# Mutating a nanobody against a bacterial YchJ-like domain

The starting design was a nanobody (VHH) directed at a bacterial YchJ-like middle NTF2-like domain-containing protein. Every structure and binding outcome here was predicted, and none was measured.

Target sequence: MRTASTAERLMRSRFSAFAVHDAAYLLRSWHPSTRPEEIDFDPRLRWTRLEILGTTDGTPFHTEGTVEFRAHYTVRGEEGSQHENSRFARVDGAWVYVDAME

Starting nanobody: EVQLQASGGGFVQPGGSLRLSCAASGATSGVIAMGWFRQAPGKEREFVSAITADRVKTHYYADSVKGRFTISRDNSKNTVYLQMNSLRAEDTATYYCAWRFLVSAYDEYDYWGQGTQVTVSS

Co-folded model of the target and the binder:
Amino acid sequence: MRTASTAERLMRSRFSAFAVHDAAYLLRSWHPSTRPEEIDFDPRLRWTRLEILGTTDGTPFHTEGTVEFRAHYTVRGEEGSQHENSRFARVDGAWVYVDAME
Amino acid sequence: EVQLQASGGGFVQPGGSLRLSCAASGATSGVIAMGWFRQAPGKEREFVSAITADRVKTHYYADSVKGRFTISRDNSKNTVYLQMNSLRAEDTATYYCAWRFLVSAYDEYDYWGQGTQVTVSS
């Protein structure tokens, strides 16, 4: 599976997948050790914008990296956001999401 | 097969500027990223900067060079550049360029240029 050349690009693609409820893509791009069995989408939540706040490593020349972001959403017209600093790694040459650092 | 020619190093005073060039010859189809690394004597080689080969052209910099160095490329010349401004003594190193190629869906290979010396000293 070859979907993104950097950790940040993978994060952006996963944000889009969350927004359109593409569970198969999310599971394929999840590290095997942390991957959930299934993904439940909240039908009341709409992801609206992704703000990249910073990254470490995660370049085409790295095998690990982090992406810190703020993902914006609405729930019944009310705005909210989720802040996370996420770990990414390459598995068999492909970037995948690992987990949140916090 | 790809050959990389790095050039543009030299001696410069602190605060000065240099521009490094890395020209590729040979078949460049399949390149996914180009970057710069550096190595000072007795130290491990470290990442300096990278740029992706696609149309988005995402730029990456090590924290130690952010705001001072700029990576760019000229696809018509198969050349990547590193503009180094506000140089400091700690930037003294041999600078190497690397081009990463996608060989198959899961295999990548890096070609490395010969080093070009950058010396920042008063």
């Amino acid at each position: 599976m070859r979907t993104a050349s950097t950790a940040e690009r993978l994060m952006r693609s996963r944000f889009s997948a969350f927004a359109v409820h593409d569970a198969a893509y999310l599971l394929r791009s999840w590290h095997p050790s942390t991957r959930p069995e299934e993904i439940d989408f909240d039908p009341r939540l709409r992801w609206t914008r992704l703000e990249i706040l910073g990254t470490t490593d995660g370049t085409p020349f790295h095998t690990e990296g982090t992406v810190e972001f703020r993902a914006h959403y609405t729930v019944r017209g009310e705005e909210g956001s989720q802040h996370e600093n996420s770990r990414f790694a390459r598995v068999d040459g492909a970037w995948v999401y690992v987990d949140a650092m916090e | 097969e790809v050959q990389l020619q790095a050039s543009g190093g030299g001696f410069v005073q602190p605060g000065g500027s240099l521009r490094l060039s890395c020209a590729a010859s040979g078949a460049t189809s399949g390149v996914i990223a180009m970057g710069w690394f550096r190595q000072a004597p007795g130290k491990e080689r470290e990442f300096v900067s990278a740029i992706t080969a696609d149309r988005v052209k995402t730029h990456y910099y090590a924290d130690s060079v952010k705001g001072r160095f700029t990576i760019s490329r000229d696809n018509s010349k198969n050349t990547v550049y590193l503009q180094m401004n506000s140089l400091r003594a700690e930037d003294t190193a041999t600078y190497y360029c690397a081009w990463r190629f996608l060989v198959s869906a899961y295999d990548e290979y890096d070609y490395w240029g010969q080093g070009t010396q950058v010396t920042v000293s008063s």

Numbering runs sequentially along each chain, without an antibody scheme. Mutations always refer to the nanobody.

Nanobody residues A33, F37, A50, A98 and R100 surrounded the target's loop residue F61, while framework F47 and Y60 lay against the same loop. CDR2 met the target's helical R9 through T52, D54 and T58. In CDR3, Y106 touched target M1 and E108 formed a salt bridge with target R90. Each round was compared with the best design so far, called the working design.

## Round 1: I32P and V56T

I32 in CDR1 had no steady target contact, and V56 in CDR2 grazed target R9. With I32P and V56T, the predicted hold on the target was looser. The variant could not be placed reliably, so contacts offered no explanation, though proline may have distorted CDR1. Both mutations were dropped.

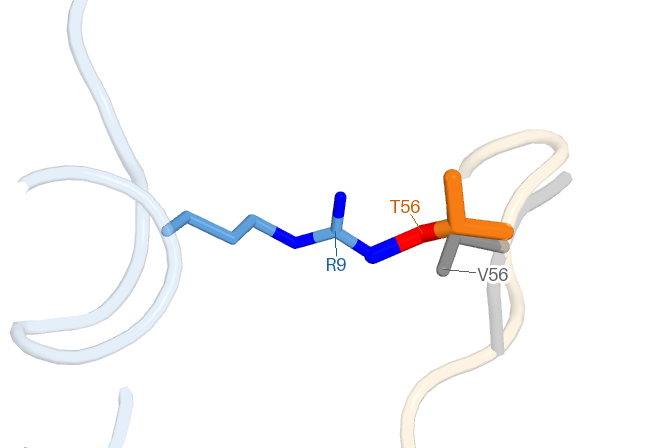
V56T beside target R9, with the old side chain gray, the new one orange and the target blue. Throughout, dashed lines are the polar contacts of just the one model drawn; the text follows the consensus of the predictions, so the two can differ.

## Round 2: T52D and E108T

T52 lay against target R9 and hydrogen-bonded to it, while E108 paired with target R90. Introducing T52D and E108T brought a decline in predicted binding, and neither was kept. The pose was uncertain, but threonine cannot form a salt bridge, so losing the charge at 108 was a plausible cost.

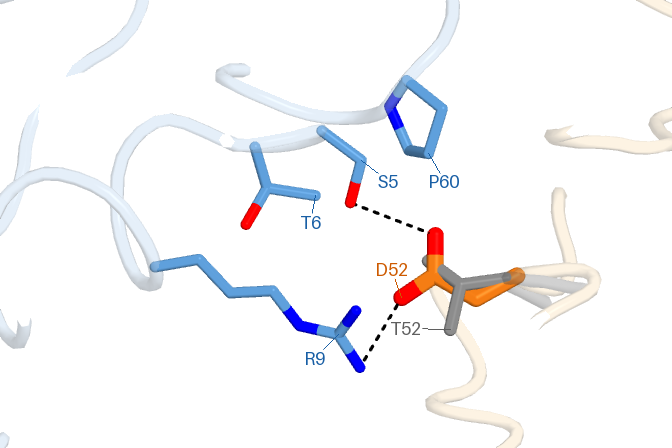
T52D with target S5, T6, R9 and P60.

## Round 3: G35A and K57R

G35 in CDR1 brushed target F61, and K57 in CDR2 brushed target R9. With G35A and K57R, the working design was roughly matched as a predicted binder, and it stayed in place. No dependable pose emerged. Both changes were chemically modest, adding a methyl group and preserving a positive charge.

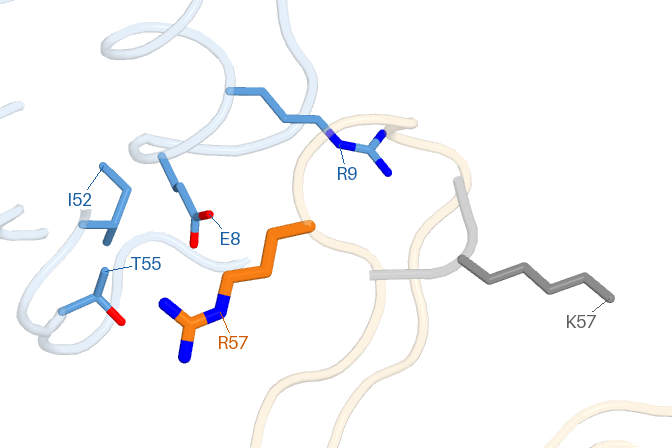
K57R, laid onto the earlier design's pose, with target E8, R9, I52 and T55.

## Round 4: A50N and D54E

A50 rested against target F61, and D54 formed a salt bridge with target R9. After A50N and D54E, the modelled grip was looser, and both were discarded. The variant's position was unresolved. A polar amide may have suited the aromatic ring poorly, or the longer acid may have misaligned the salt bridge.

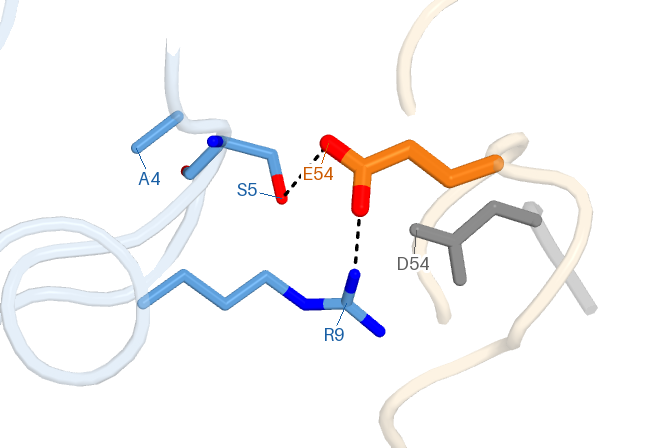
D54E with target A4, S5 and R9.

## Round 5: T52N and Y106F

T52 hydrogen-bonded to target R9, and Y106 leaned on target M1. Introducing T52N and Y106F lowered predicted binding, so neither was retained. Asparagine changed the shape of a polar side chain and phenylalanine removed a hydroxyl, but without a trustworthy pose the contacts could not explain the decline.

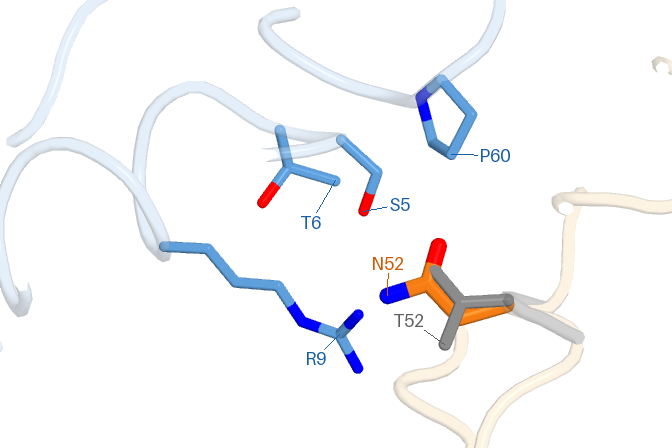
T52N with target S5, T6, R9 and P60.

## Round 6: V56E and T58L

V56 only grazed target R9, whereas T58 hydrogen-bonded to it. With V56E and T58L, the working design was outperformed in predicted binding, and the variant replaced it.

E56 formed a salt bridge with R9 and L58 lay against that arginine, although nanobody R100 lost its packing with target P60. Arginine has a charged tip on a hydrocarbon stem, so an acid and a leucine may have served complementary roles.

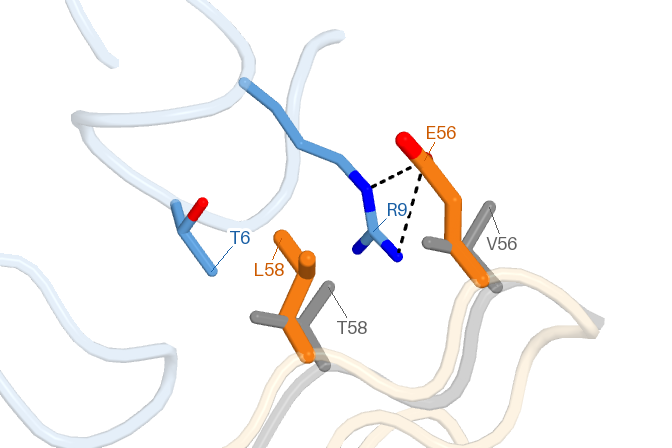
T58L and V56E with target T6 and R9.

## Round 7: L102F and D110N

In CDR3, L102 lay against target R2 and D110 skimmed target F61. After L102F and D110N, the predicted hold was tighter, and both were carried forward.

F102 kept the R2 contact and N110 settled against F61. Nanobody I32 and R100 now packed with target P60, and A105 gained a backbone hydrogen bond to R2. An aromatic face may have suited the arginine, and a neutral amide may have been easier than an acid to bury beside F61.

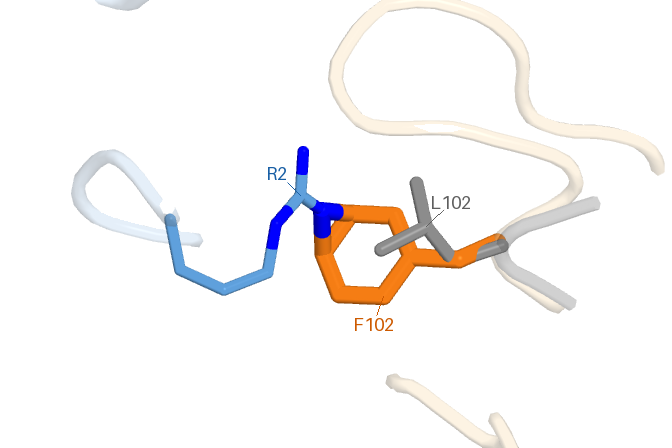
L102F beside target R2.

## Round 8: A33Y and A105G

A33 sat against target P60 and F61, and the backbone of A105 bonded to target R2. Introducing A33Y and A105G caused a steep decline in predicted binding, with no reliable pose, and both were dropped. Tyrosine may have crowded the space for the target loop, while glycine could have loosened CDR3.

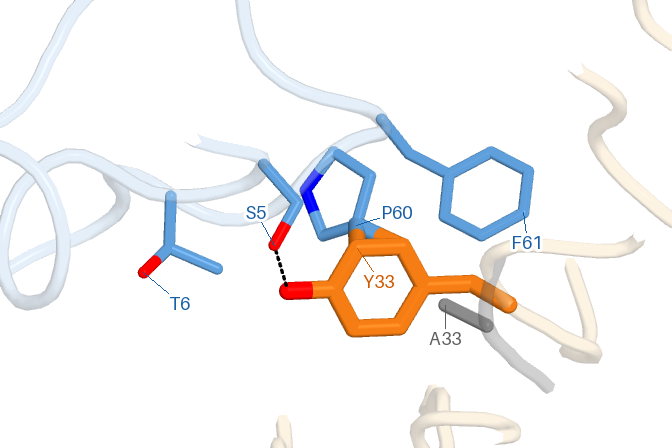
A33Y with target S5, T6, P60 and F61.

## Round 9: T52S, K57Y, L58Y and A105V

T52 and L58 engaged target R9, K57 brushed it, and A105 made its backbone bond to target R2. Against T52S, K57Y, L58Y and A105V together, the working design remained by far the better predicted binder. The variant had no convincing placement. Two new tyrosines may have overfilled the CDR2 contact, but no single mutation could be blamed.

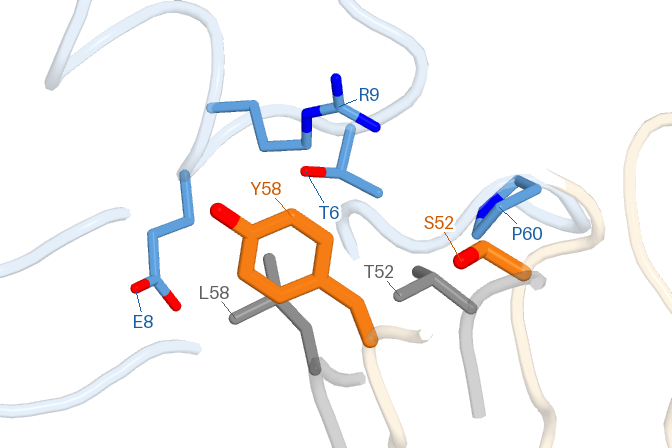
L58Y and T52S with target T6, E8, R9 and P60.

## Round 10: G35N and T52V

G35 lay at the edge of target F61, and T52 still hydrogen-bonded to target R9. With G35N and T52V, the computed hold was far looser, and both were rejected. The pose was uncertain. Valine removed the bonding hydroxyl, and asparagine may have intruded on the space for F61.

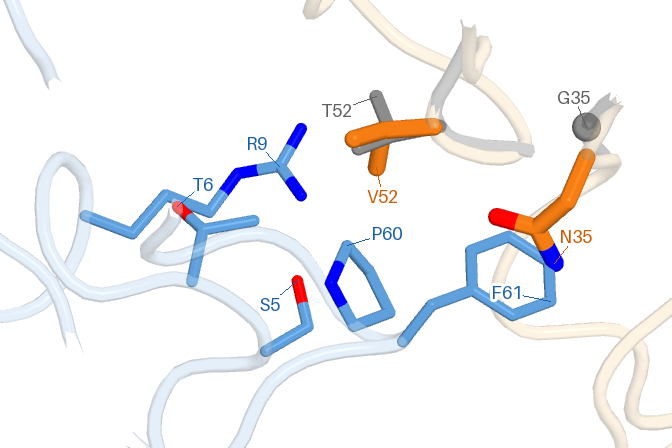
T52V and G35N, laid onto the earlier design's pose, with target S5, T6, R9, P60 and F61.

## Round 11: G30N, K57P, F102W and S104G

G30 and S104 had no steady target contacts, K57 grazed target R9, and F102 lay against target R2. Introducing G30N, K57P, F102W and S104G improved predicted binding, and this became the working design.

W102 lay against R2, which gained hydrogen bonds from N30 and the G104 backbone. P57 still only brushed R9. Nanobody T52 lost its R9 contacts, E56 exchanged its salt bridge for a backbone hydrogen bond to R9, and L58 also reached target E8. Fuller enclosure of R2 may have helped, although no mutation was isolated.

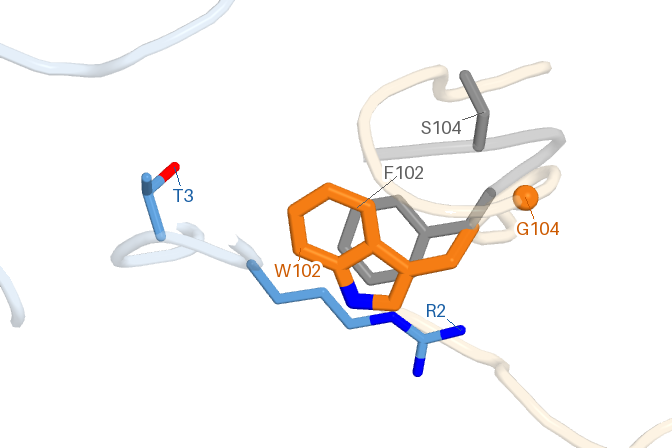
F102W and S104G with target R2 and T3.

## Round 12: L58T and W102L

L58 lay against target E8 and R9, and W102 against target R2. When L58T and W102L restored the starting residues, the working design remained the better predicted binder.

Nanobody T58 and T52 hydrogen-bonded to R9, but L102 had no steady contact, and N30 and G104 lost their bonds to R2. The regained hydrogen bonds apparently did not make up for what was lost.

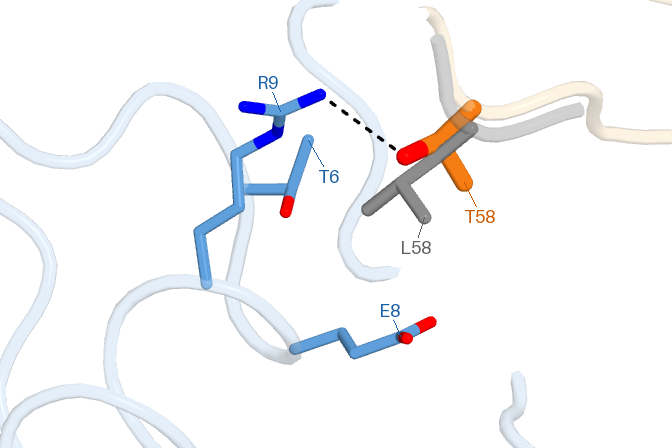
L58T with target T6, E8 and R9.

## Round 13: I32V and W102L

I32 rested on target P60, and W102 on target R2. After I32V and W102L, the predicted hold was neither clearly tighter nor looser, so the working design stood.

V32 only skimmed target S5 and P60. L102 again lacked steady contact, and the N30 and G104 bonds to R2 again vanished. This suggested that tryptophan organized those contacts but that they were dispensable here. It also made L58T the likelier cost in round 12, unless I32V compensated.

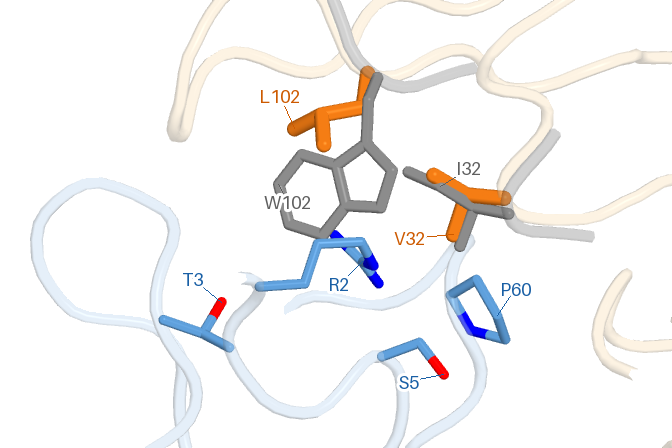
I32V and W102L with target R2, T3, S5 and P60.

## Round 14: D54N and G104E

D54 lay against target R9 in a salt bridge, and the G104 backbone bonded to target R2. Introducing D54N and G104E reduced predicted binding, and neither was kept.

Nanobody N54 and T52 hydrogen-bonded to R9, while E104 found no steady partner and N30 lost its R2 bond. Since round 13 had tolerated losing those R2 bonds, the missing salt bridge was the likelier cause.

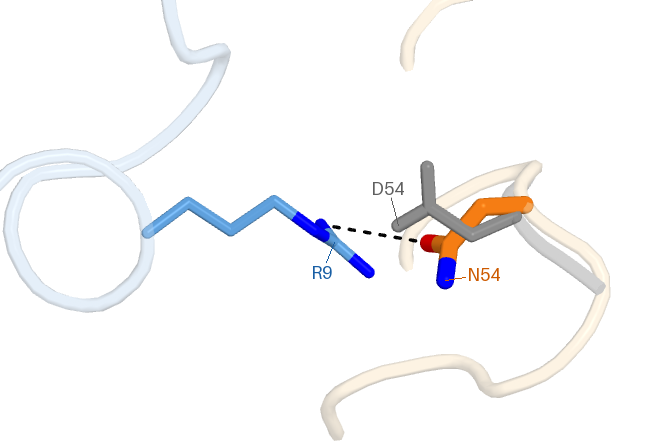
D54N beside target R9.

## Round 15: S29D and Y106A

Neither S29 in CDR1 nor, by this stage, Y106 in CDR3 touched the target steadily. With S29D and Y106A, the working design was outperformed as a predicted binder, and both were adopted.

D29 made no steady contact and A106 just brushed target M1, so contacts did not explain the gain. Loop shape or longer-range attraction to the target's arginines may have contributed.

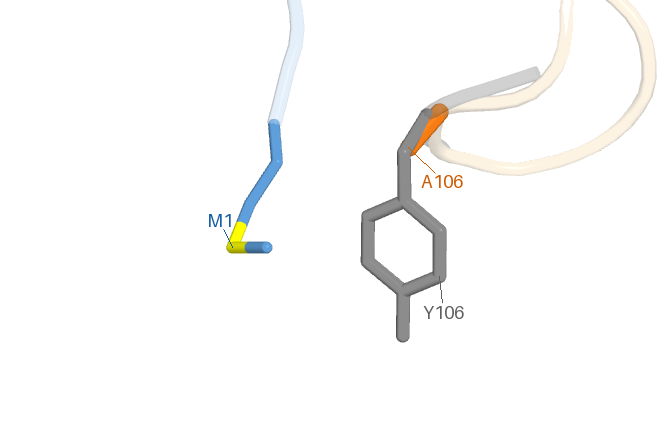
Y106A beside target M1.

## Round 16: G35E and A105P

G35 grazed target F61, and A105 now only brushed target M1 and R2. After G35E and A105P, the modelled hold was far looser, with no credible pose, and both were dropped. Glutamate may have forced bulk and charge against F61, while proline could have strained CDR3.

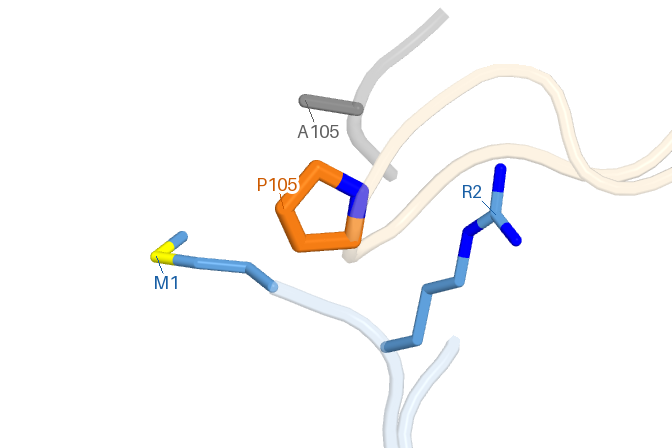
A105P, laid onto the earlier design's pose, with target M1 and R2.

## Round 17: L58E and A98L

L58 lay against target E8 and R9, and A98 against target F61. Introducing L58E and A98L brought a large decline in predicted binding, and both were rejected.

E58 gained a salt bridge with R9 but sat near the like-charged E8. L98 still touched F61, while nanobody E56 and Y60 lost hydrogen bonds to target R9 and T6, respectively. Repulsion, crowding around F61 or both may have outweighed the new ion pair.

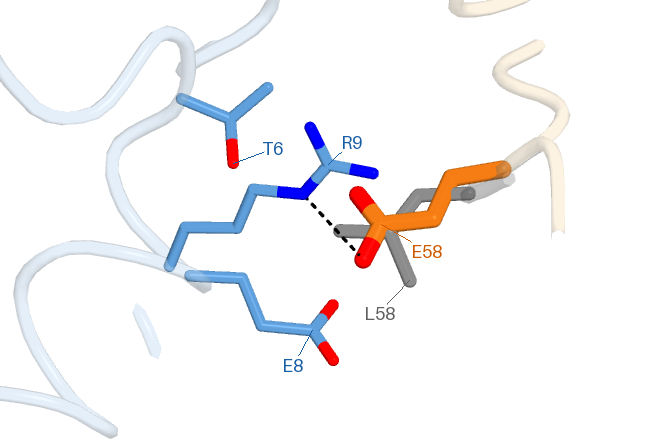
L58E with target T6, E8 and R9.

## The final design

The best design came from round 15. It carried S29D, G30N, V56E, K57P, T58L, L102W, S104G, Y106A and D110N, and was predicted to bind far better than the start, with a confidently modelled interface.

Final nanobody: EVQLQASGGGFVQPGGSLRLSCAASGATDNVIAMGWFRQAPGKEREFVSAITADREPLHYYADSVKGRFTISRDNSKNTVYLQMNSLRAEDTATYYCAWRFWVGAADEYNYWGQGTQVTVSS

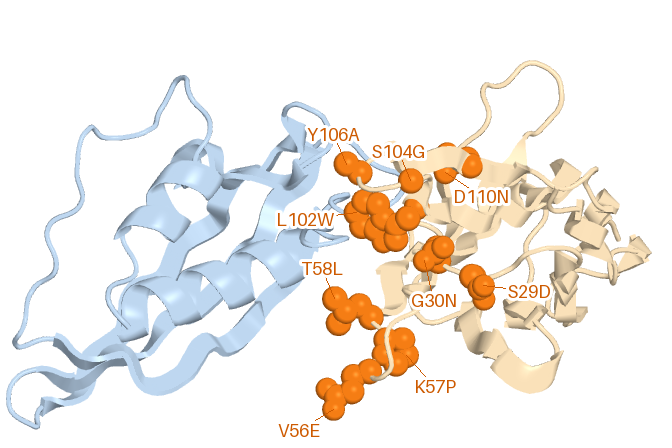
The final complex, with the target pale blue, the nanobody pale orange and side chains that differ from the start as orange spheres.

## What this target wants from a binder

The predictions favored a snug, largely nonpolar pocket for target P60 and F61, lined by nanobody I32, A33, F37, A50, A98, R100 and N110, with F47 and Y60 alongside. Small residues suited positions 33, 35, 50 and 98. Variants with anything larger than alanine there fared worse, though each carried another mutation.

Around target R9, the predictions favored aspartate at nanobody position 54 and leucine at 58, with E56 contributing a backbone hydrogen bond. An acid at 58 risked repulsion from target E8. Every variant replacing T52 or A105 also fared worse, which argued for leaving both alone.

Target R2 was best enclosed by tryptophan at nanobody position 102 with N30 nearby, although a variant with leucine at 102 did about as well. Target R90 kept nanobody E108 as its acidic partner. Overall, the predictions favored preserving the salt bridges to R9 and R90 and avoiding added bulk or charge around F61.